Binder design against a bacterial DUF5615 domain-containing protein

Target sequence: MSPDMAGFLIDANLLYRFALWQGPEYRHVFDLDDTWPDSEIWEYAKAEGLTLVTKDADFSARAMVSEPPPRVIHLRIGNLRIRDFHSLLQQIWPQVLVLNTTHRLLTVYPDRIEGVRF

Starting minibinder: QNPIKVIVYLDPKKAIKKIMERLVDIIKEKAKKVNSPEEVKKIKKDVRKIVKEGKKGESYEERKKFVKKLIELIEKVKRIADEEEEEQ

Predicted structure:
Amino acid sequence: MSPDMAGFLIDANLLYRFALWQGPEYRHVFDLDDTWPDSEIWEYAKAEGLTLVTKDADFSARAMVSEPPPRVIHLRIGNLRIRDFHSLLQQIWPQVLVLNTTHRLLTVYPDRIEGVRF
Amino acid sequence: QNPIKVIVYLDPKKAIKKIMERLVDIIKEKAKKVNSPEEVKKIKKDVRKIVKEGKKGESYEERKKFVKKLIELIEKVKRIADEEEEEQ
Repeated sequence: MSPDMAGFLIDANLLYRFALWQGPEYRHVFDLDDTWPDSEIWEYAKAEGLTLVTKDADFSARAMVSEPPPRVIHLRIGNLRIRDFHSLLQQIWPQVLVLNTTHRLLTVYPDRIEGVRF
Repeated sequence: QNPIKVIVYLDPKKAIKKIMERLVDIIKEKAKKVNSPEEVKKIKKDVRKIVKEGKKGESYEERKKFVKKLIELIEKVKRIADEEEEEQ
């Protein structure tokens, strides 16, 4: 079936049991190997054609110096309470998914999304 | 709650410049966790050299070169900090 079905790799430092990321298009680094350094997370996402979701600025830098895949969604939401984090992500995620189809890097702030096109 | 109403599209040259600045800040933060004064001095020297050369870069391709160097330096700083922790 289509390789695009697997879609996303969720970085280890992001919430593991978050309902938003329970679909078949999501893989979580915790399920793969929670001891991976950033370089192995990157290479896995590259090899599998996945979009990487992360809080780590190192990955957004890698997105700017490498050809996709992976595309990167960099969450810079700050220190929100867990409830506010969930609410914000659930509200914006459909918009993030649309933007991800045309951008190599998205950076998500509490009040805006910044995008870098392919 | 209102959805995010502001979307800012960055051209690649501006985005990579912001990322370079952010990487420099990350290196400085991680260097605070390095105990060896000799290693901290080397890290600061490397940062200054990369920043000085990066300020001369005007093209997207030139700036990508310096981002790669900063990524490599972050990895080096992490290794130094890990090695110091293991020696303790």

All structures and binding outcomes described here were computed, not measured.

1. Variant V8Y+L23I showed essentially no change in predicted affinity from the starting design, which remained the template. On the binder's strand, Tyr8 added a hydrogen bond to target Glu114, while the backbone bond to target Ile113 passed from position 8 to neighboring residues. Binder Ile23 lay against target Ala61, as leucine had.

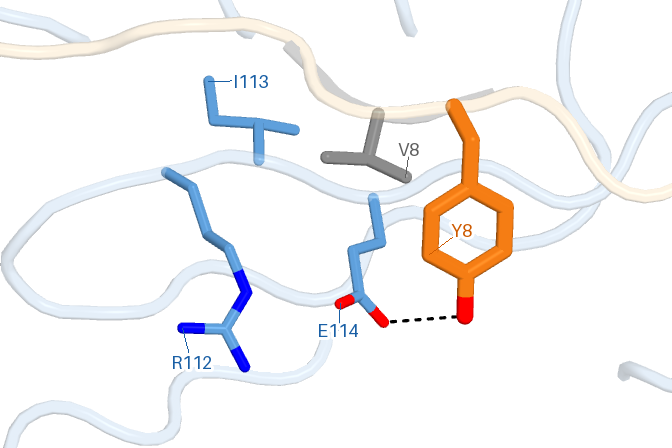
V8Y beside target Arg112, Ile113 and Glu114, with the old side chain gray, the new one orange and target residues blue. Dashes in these pictures mark polar contacts in a single prediction; the discussion ignores those that don't recur across predictions.

2. Between the template and Y9M+D11S+P12Y, the better predicted binder was the variant, which became the template. Binder Pro12 had only grazed the target. Tyr12 packed against target Met64, Arg104 and Val116 and hydrogen-bonded to Arg104 and the Arg117 backbone. This probably drove the gain, since binder Met9 loosened the contact with target His103 and position 11 made no lasting contact.

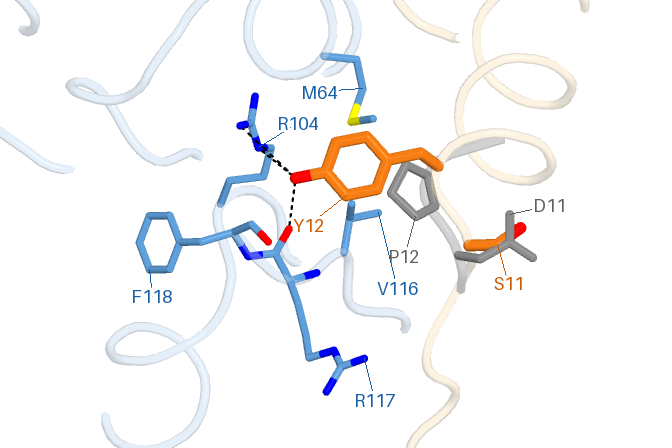
P12Y and D11S, with target Met64, Arg104, Val116, Arg117 and Phe118.

3. Under I4R+I7R, predicted affinity fell sharply, and no reliable complex emerged. Binder Ile4 had rested on target Ile92, Asp111, Arg112 and Ile113, and Ile7 on target Leu99. Charged side chains probably suited these partly nonpolar surfaces poorly.

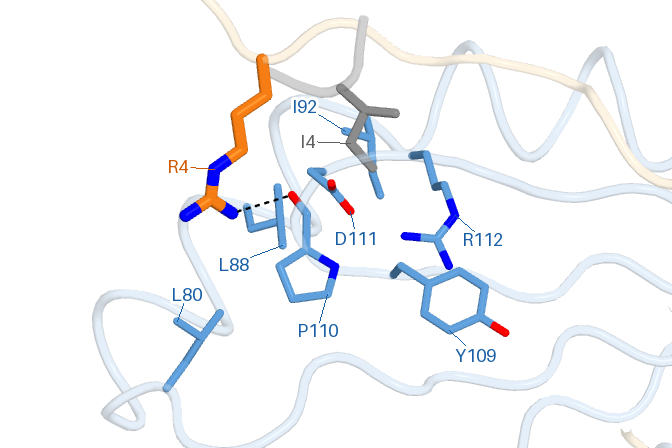
I4R, with target Leu88, Ile92, Asp111 and Arg112.

4. Variant I7Y+M9E+L23Y left predicted affinity about level and was not kept. Binder Tyr7 retained target Leu99 and hydrogen-bonded to His103, Glu9 formed a salt bridge with target Arg117, and Tyr23 bonded to target Asp58. The new polar contacts may only have repaid the cost of shedding water.

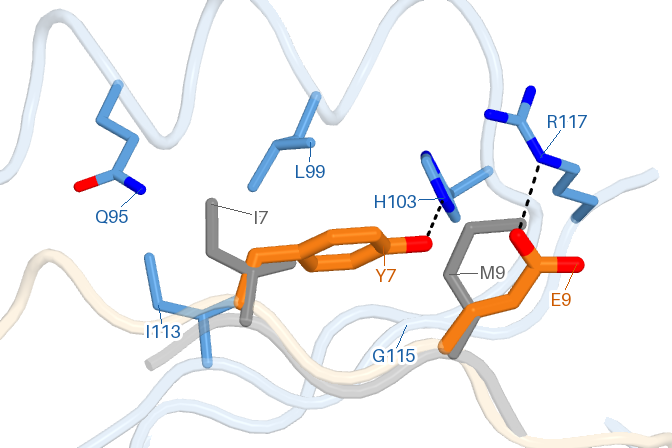
I7Y and M9E, with target Leu99, His103 and Arg117.

5. Of the template and I16Y+E75Q, the template was predicted to bind better. Binder Tyr16 only brushed target Met64, where isoleucine had packed. Gln75 relieved the binder's charge repulsion with target Asp38 and Asp58 but gave up the salt bridge to Arg62, possibly a poor trade.

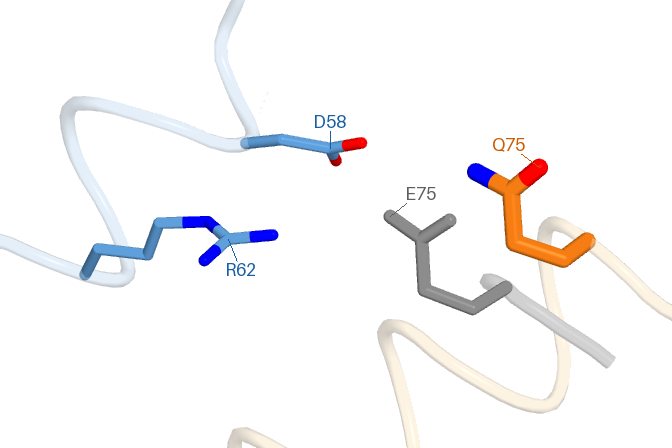
E75Q, with target Asp58 and Arg62.

6. With K64L+E75R, computed affinity dropped steeply, and the binder could not be placed with confidence. Binder Lys64 had lain against target Val65. Arg75 put a positive charge where glutamate had paired with target Arg62, a plausible cause, though the two replacements were not separated.

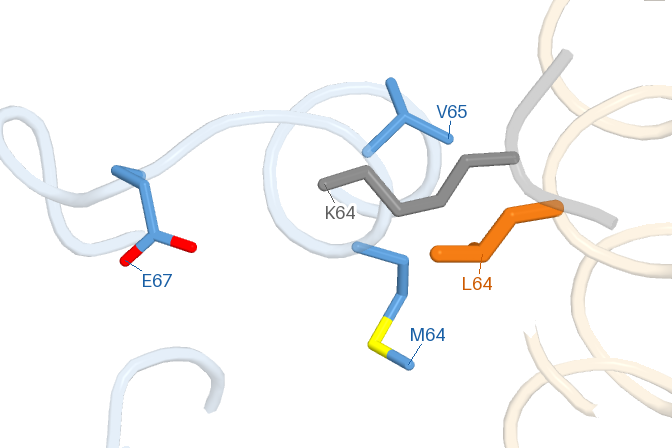
K64L, with target Met64, Val65 and Glu67.

7. Variant I7A+K78R lost predicted affinity. Binder Ala7 scarcely reached target Leu99, which both isoleucine and tyrosine had covered. Arg78 did not keep the salt bridges that the binder's lysine had made with target Asp38 and Asp58. Either loss could have contributed.

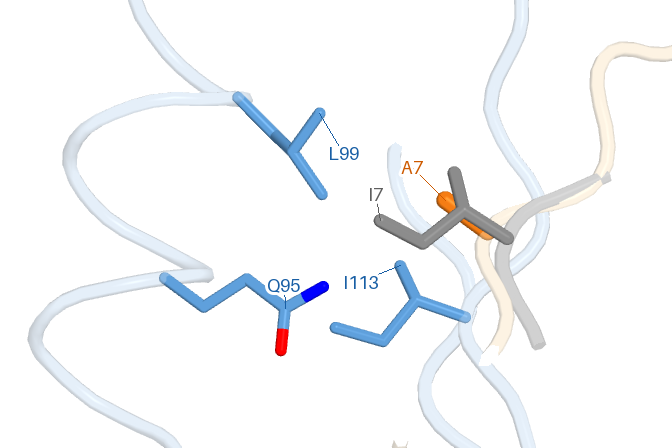
I7A, with target Gln95, Leu99 and Ile113.

8. Of the template and V6L+E84D, the stronger predicted binder was the variant, and both replacements were carried forward. Like valine, binder Leu6 packed on target Arg112 and made a backbone bond to Ile113. Position 84 had no stable target contact before or after, so the contacts did not explain the gain.

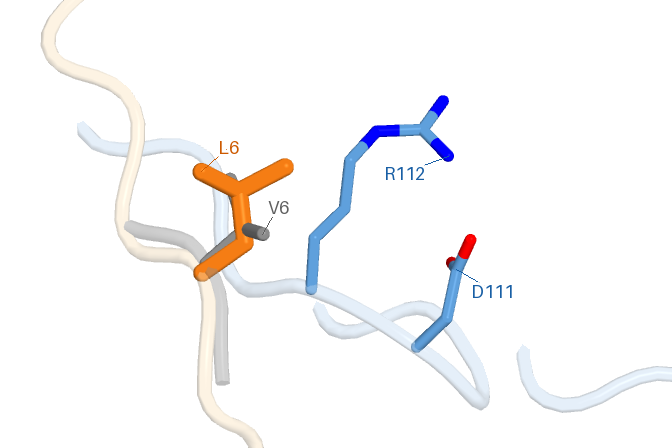
V6L, with target Asp111 and Arg112.

9. Under A15W+R22L, predicted affinity fell a long way, leaving no trustworthy model of the complex. Binder Ala15 had sat against target Met64, where tryptophan may have been too bulky. Arg22 had packed on target Ala57 and Arg76, despite the latter's like charge, and hydrogen-bonded to Tyr109, which a leucine side chain could not do.

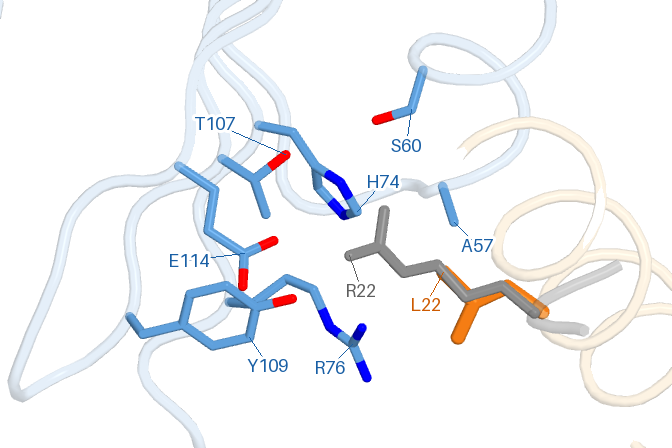
R22L, with target Ala57, Arg76 and Tyr109.

10. Variant L10N+K18L+R22M suffered a large loss in predicted affinity, with no dependable binding geometry. Binder Leu10 had packed on target Glu114 and paired with the Gly115 backbone, and Lys18 had formed a salt bridge with Glu114. Losing both side chains, along with the bond from position 22 to target Tyr109, probably left this patch poorly held.

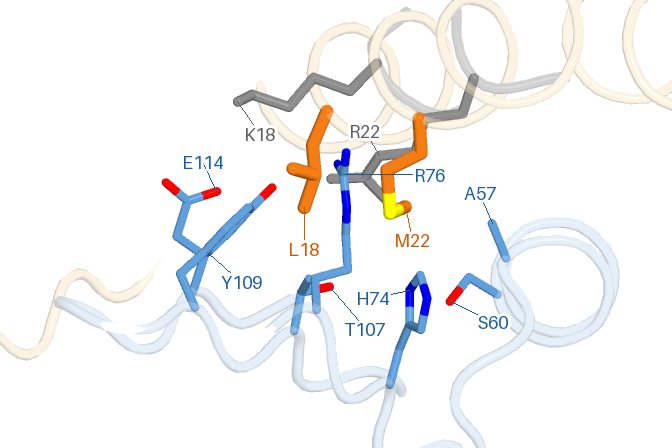
R22M and K18L, with target Arg76, Tyr109 and Glu114.

11. Between the template and Q1L+L10A+I16V, the predictions favored the template by far, and the variant's placement was uncertain. Binder Gln1 and Ile16 had made only glancing contact with target Gln91 and Met64, respectively. Trimming the well-packed binder Leu10 to alanine was therefore the likeliest cause.

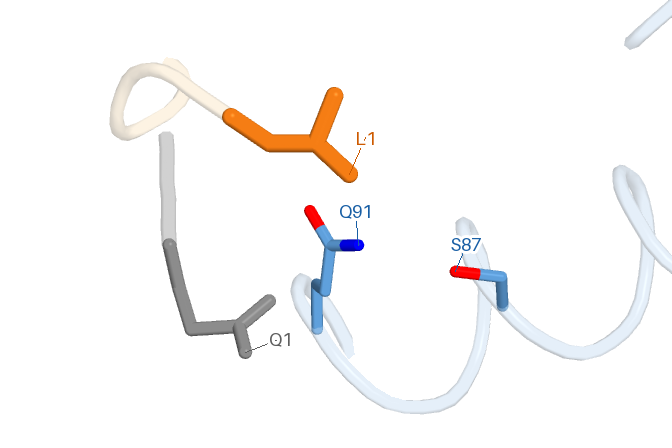
Q1L, laid onto the template's pose, with target Ser87 and Gln91.

12. With Y12F+K64R+V67D, computed affinity declined greatly, and no convincing complex formed. Binder Phe12 lacked the hydroxyl available to tyrosine for hydrogen bonding around target Arg104, Arg117 and Phe118. Binder Lys64 and Val67 had both rested on target Val65, a nonpolar partner probably ill suited to aspartate.

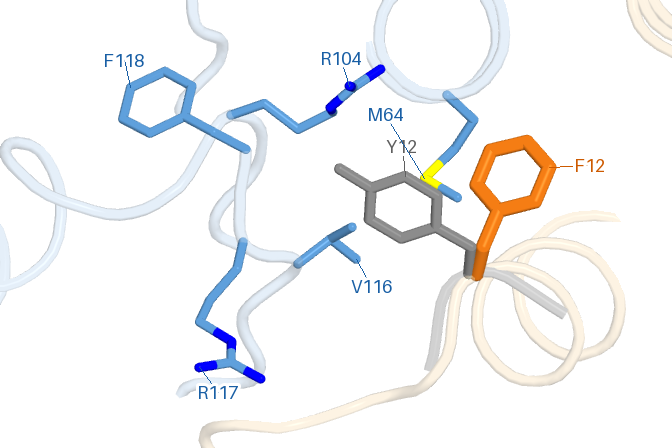
Y12F, with target Met64, Arg104, Val116, Arg117 and Phe118.

13. Variant L6H+A15K showed a loss in predicted affinity. Binder His6 kept leucine's contacts. Lys15 reached beyond target Met64 to Leu105 and Val116, hydrogen-bonded to Thr107 and formed a salt bridge with Glu114. However, binder Tyr12 lost its packing on target Arg104 and its bond to the Phe118 backbone, suggesting that a larger residue at 15 disturbed its neighbor.

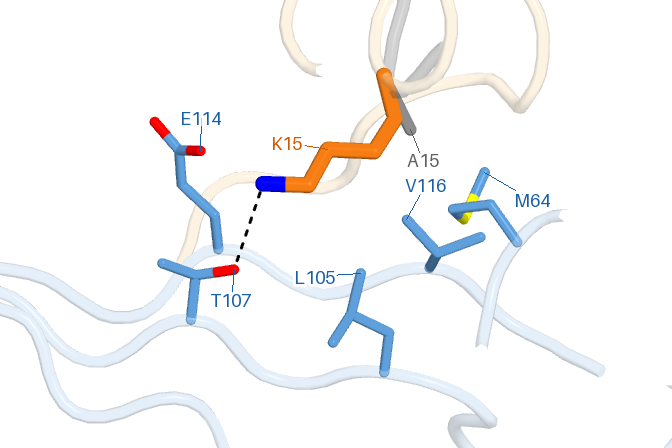
A15K, with target Met64, Leu105, Thr107, Glu114 and Val116.

14. Of the template and R22Y+V67L, the variant was predicted to bind better and became the template. Binder Tyr22 preserved the packing on target Ala57 and Arg76 and, unlike what leucine or methionine could offer, the hydrogen bond to Tyr109, while removing the repulsion with Arg76. Binder Leu67 covered target Ala61 as well as Val65. Either replacement could have helped.

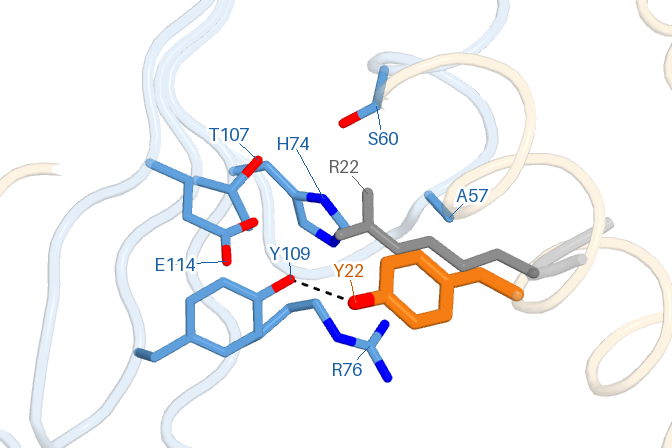
R22Y, with target Ala57, Arg76 and Tyr109.

15. Under P3N+I4L+I26Q, predicted affinity rose, and all three replacements were kept. Binder Ile26 had hardly met the target, whereas Gln26 packed on target Asp56 and hydrogen-bonded to the Ala57 backbone, a plausible source of the gain. Binder Asn3 and Leu4 gave up the packing around target Leu88 and Ile92, which was apparently dispensable.

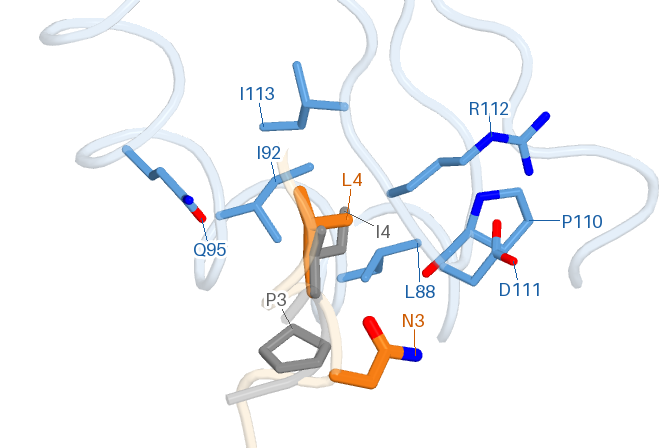
I4L and P3N, with target Leu88, Ile92 and Gln95.

16. Variant A15L+I19V+K78R brought a steep loss in predicted affinity and could not be positioned reliably. Binder Leu15 again added bulk beside target Met64, while Val19 shortened a side chain that had spanned target Ser60, Ala61 and Met64. Arg78 replaced the lysine paired with target Asp38 and Asp58. Any of these could have spoiled the fit.

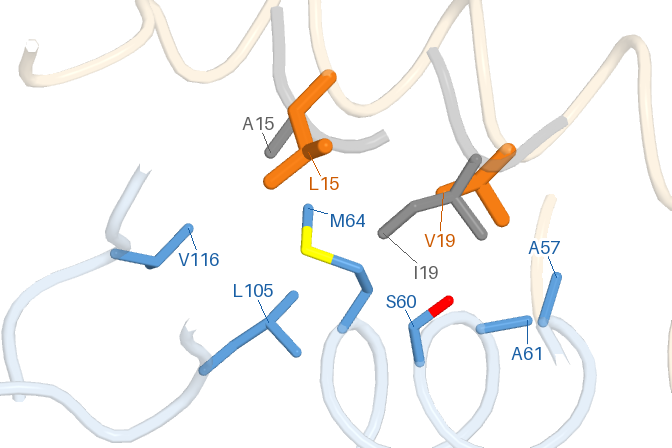
I19V and A15L, with target Ser60, Ala61 and Met64.

17. Between the template and L10D+V34S+K78R, the template had the higher predicted affinity. Binder Arg78 this time bridged target Asp38, Asp56 and Asp58, and position 34 stayed out of contact. Binder Asp10, perhaps repelled by target Glu114, lost leucine's packing there and its backbone bond to Gly115. Binder Leu6 and Ile7 also lost contacts, suggesting that the strand had slipped.

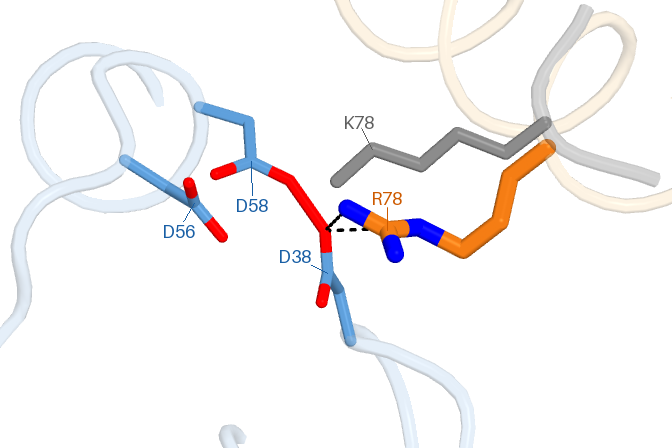
K78R, with target Asp38, Asp56 and Asp58.

18. With E75K+K78R, predicted affinity moved far downward. Binder Arg78 kept the salt bridges to target Asp38 and Asp58, but Lys75 turned the attraction to target Arg62 into repulsion. That reversal was the likelier cause, consistent with the glutamine and arginine variants at 75.

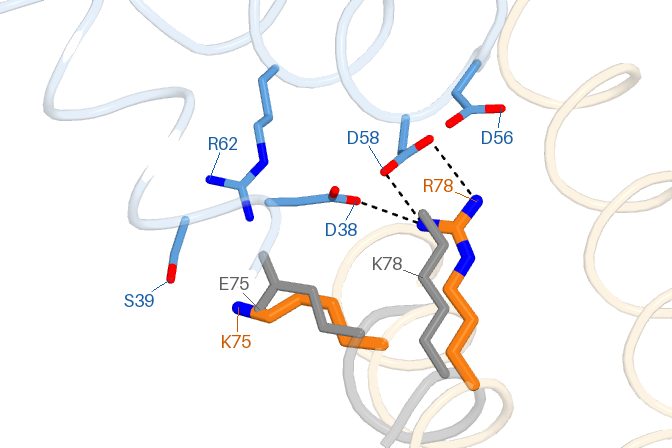
K78R and E75K, with target Asp38, Asp58 and Arg62.

The best design was the variant from paragraph 15, carrying P3N+I4L+V6L+Y9M+D11S+P12Y+R22Y+I26Q+V67L+E84D. It was predicted to bind far better than the start, with a confidently modelled interface.

Final sequence: QNNLKLIVMLSYKKAIKKIMEYLVDQIKEKAKKVNSPEEVKKIKKDVRKIVKEGKKGESYEERKKFLKKLIELIEKVKRIADEDEEEQ

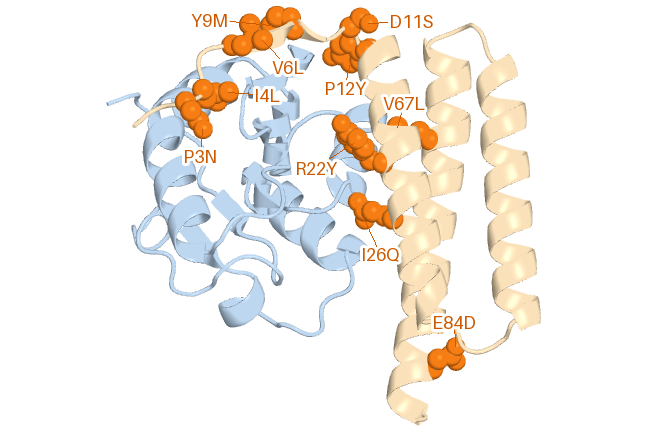
The final complex, with the target pale blue, the binder pale orange and side chains that differ from the start as orange spheres.

The predictions favored a binder strand paired with the backbone of target Ile113 and Gly115, with a sizeable residue at binder position 7 over target Leu99, and binder Leu10 and Lys18 against target Glu114. Along the binder's first helix, they favored Tyr12 by target Arg104 and Val116, a small Ala15 and a nonpolar Ile19 at target Met64, an uncharged hydrogen-bonding Tyr22 by target Arg76 and Tyr109, and Gln26 at the target Ala57 backbone. On the third helix, they favored nonpolar Leu67 and Ile71 over target Ala61, Glu75 opposite target Arg62, and Lys78 opposite target Asp38 and Asp58.

They disfavored arginines at binder positions 4 and 7, small or polar residues at 10, bulk at 15, purely nonpolar residues at 22, aspartate at 67 and, especially, positive charge at 75. Arginine at 78 appeared only in variants predicted to be weaker. Because every variant combined replacements, these preferences for individual positions remained inferences.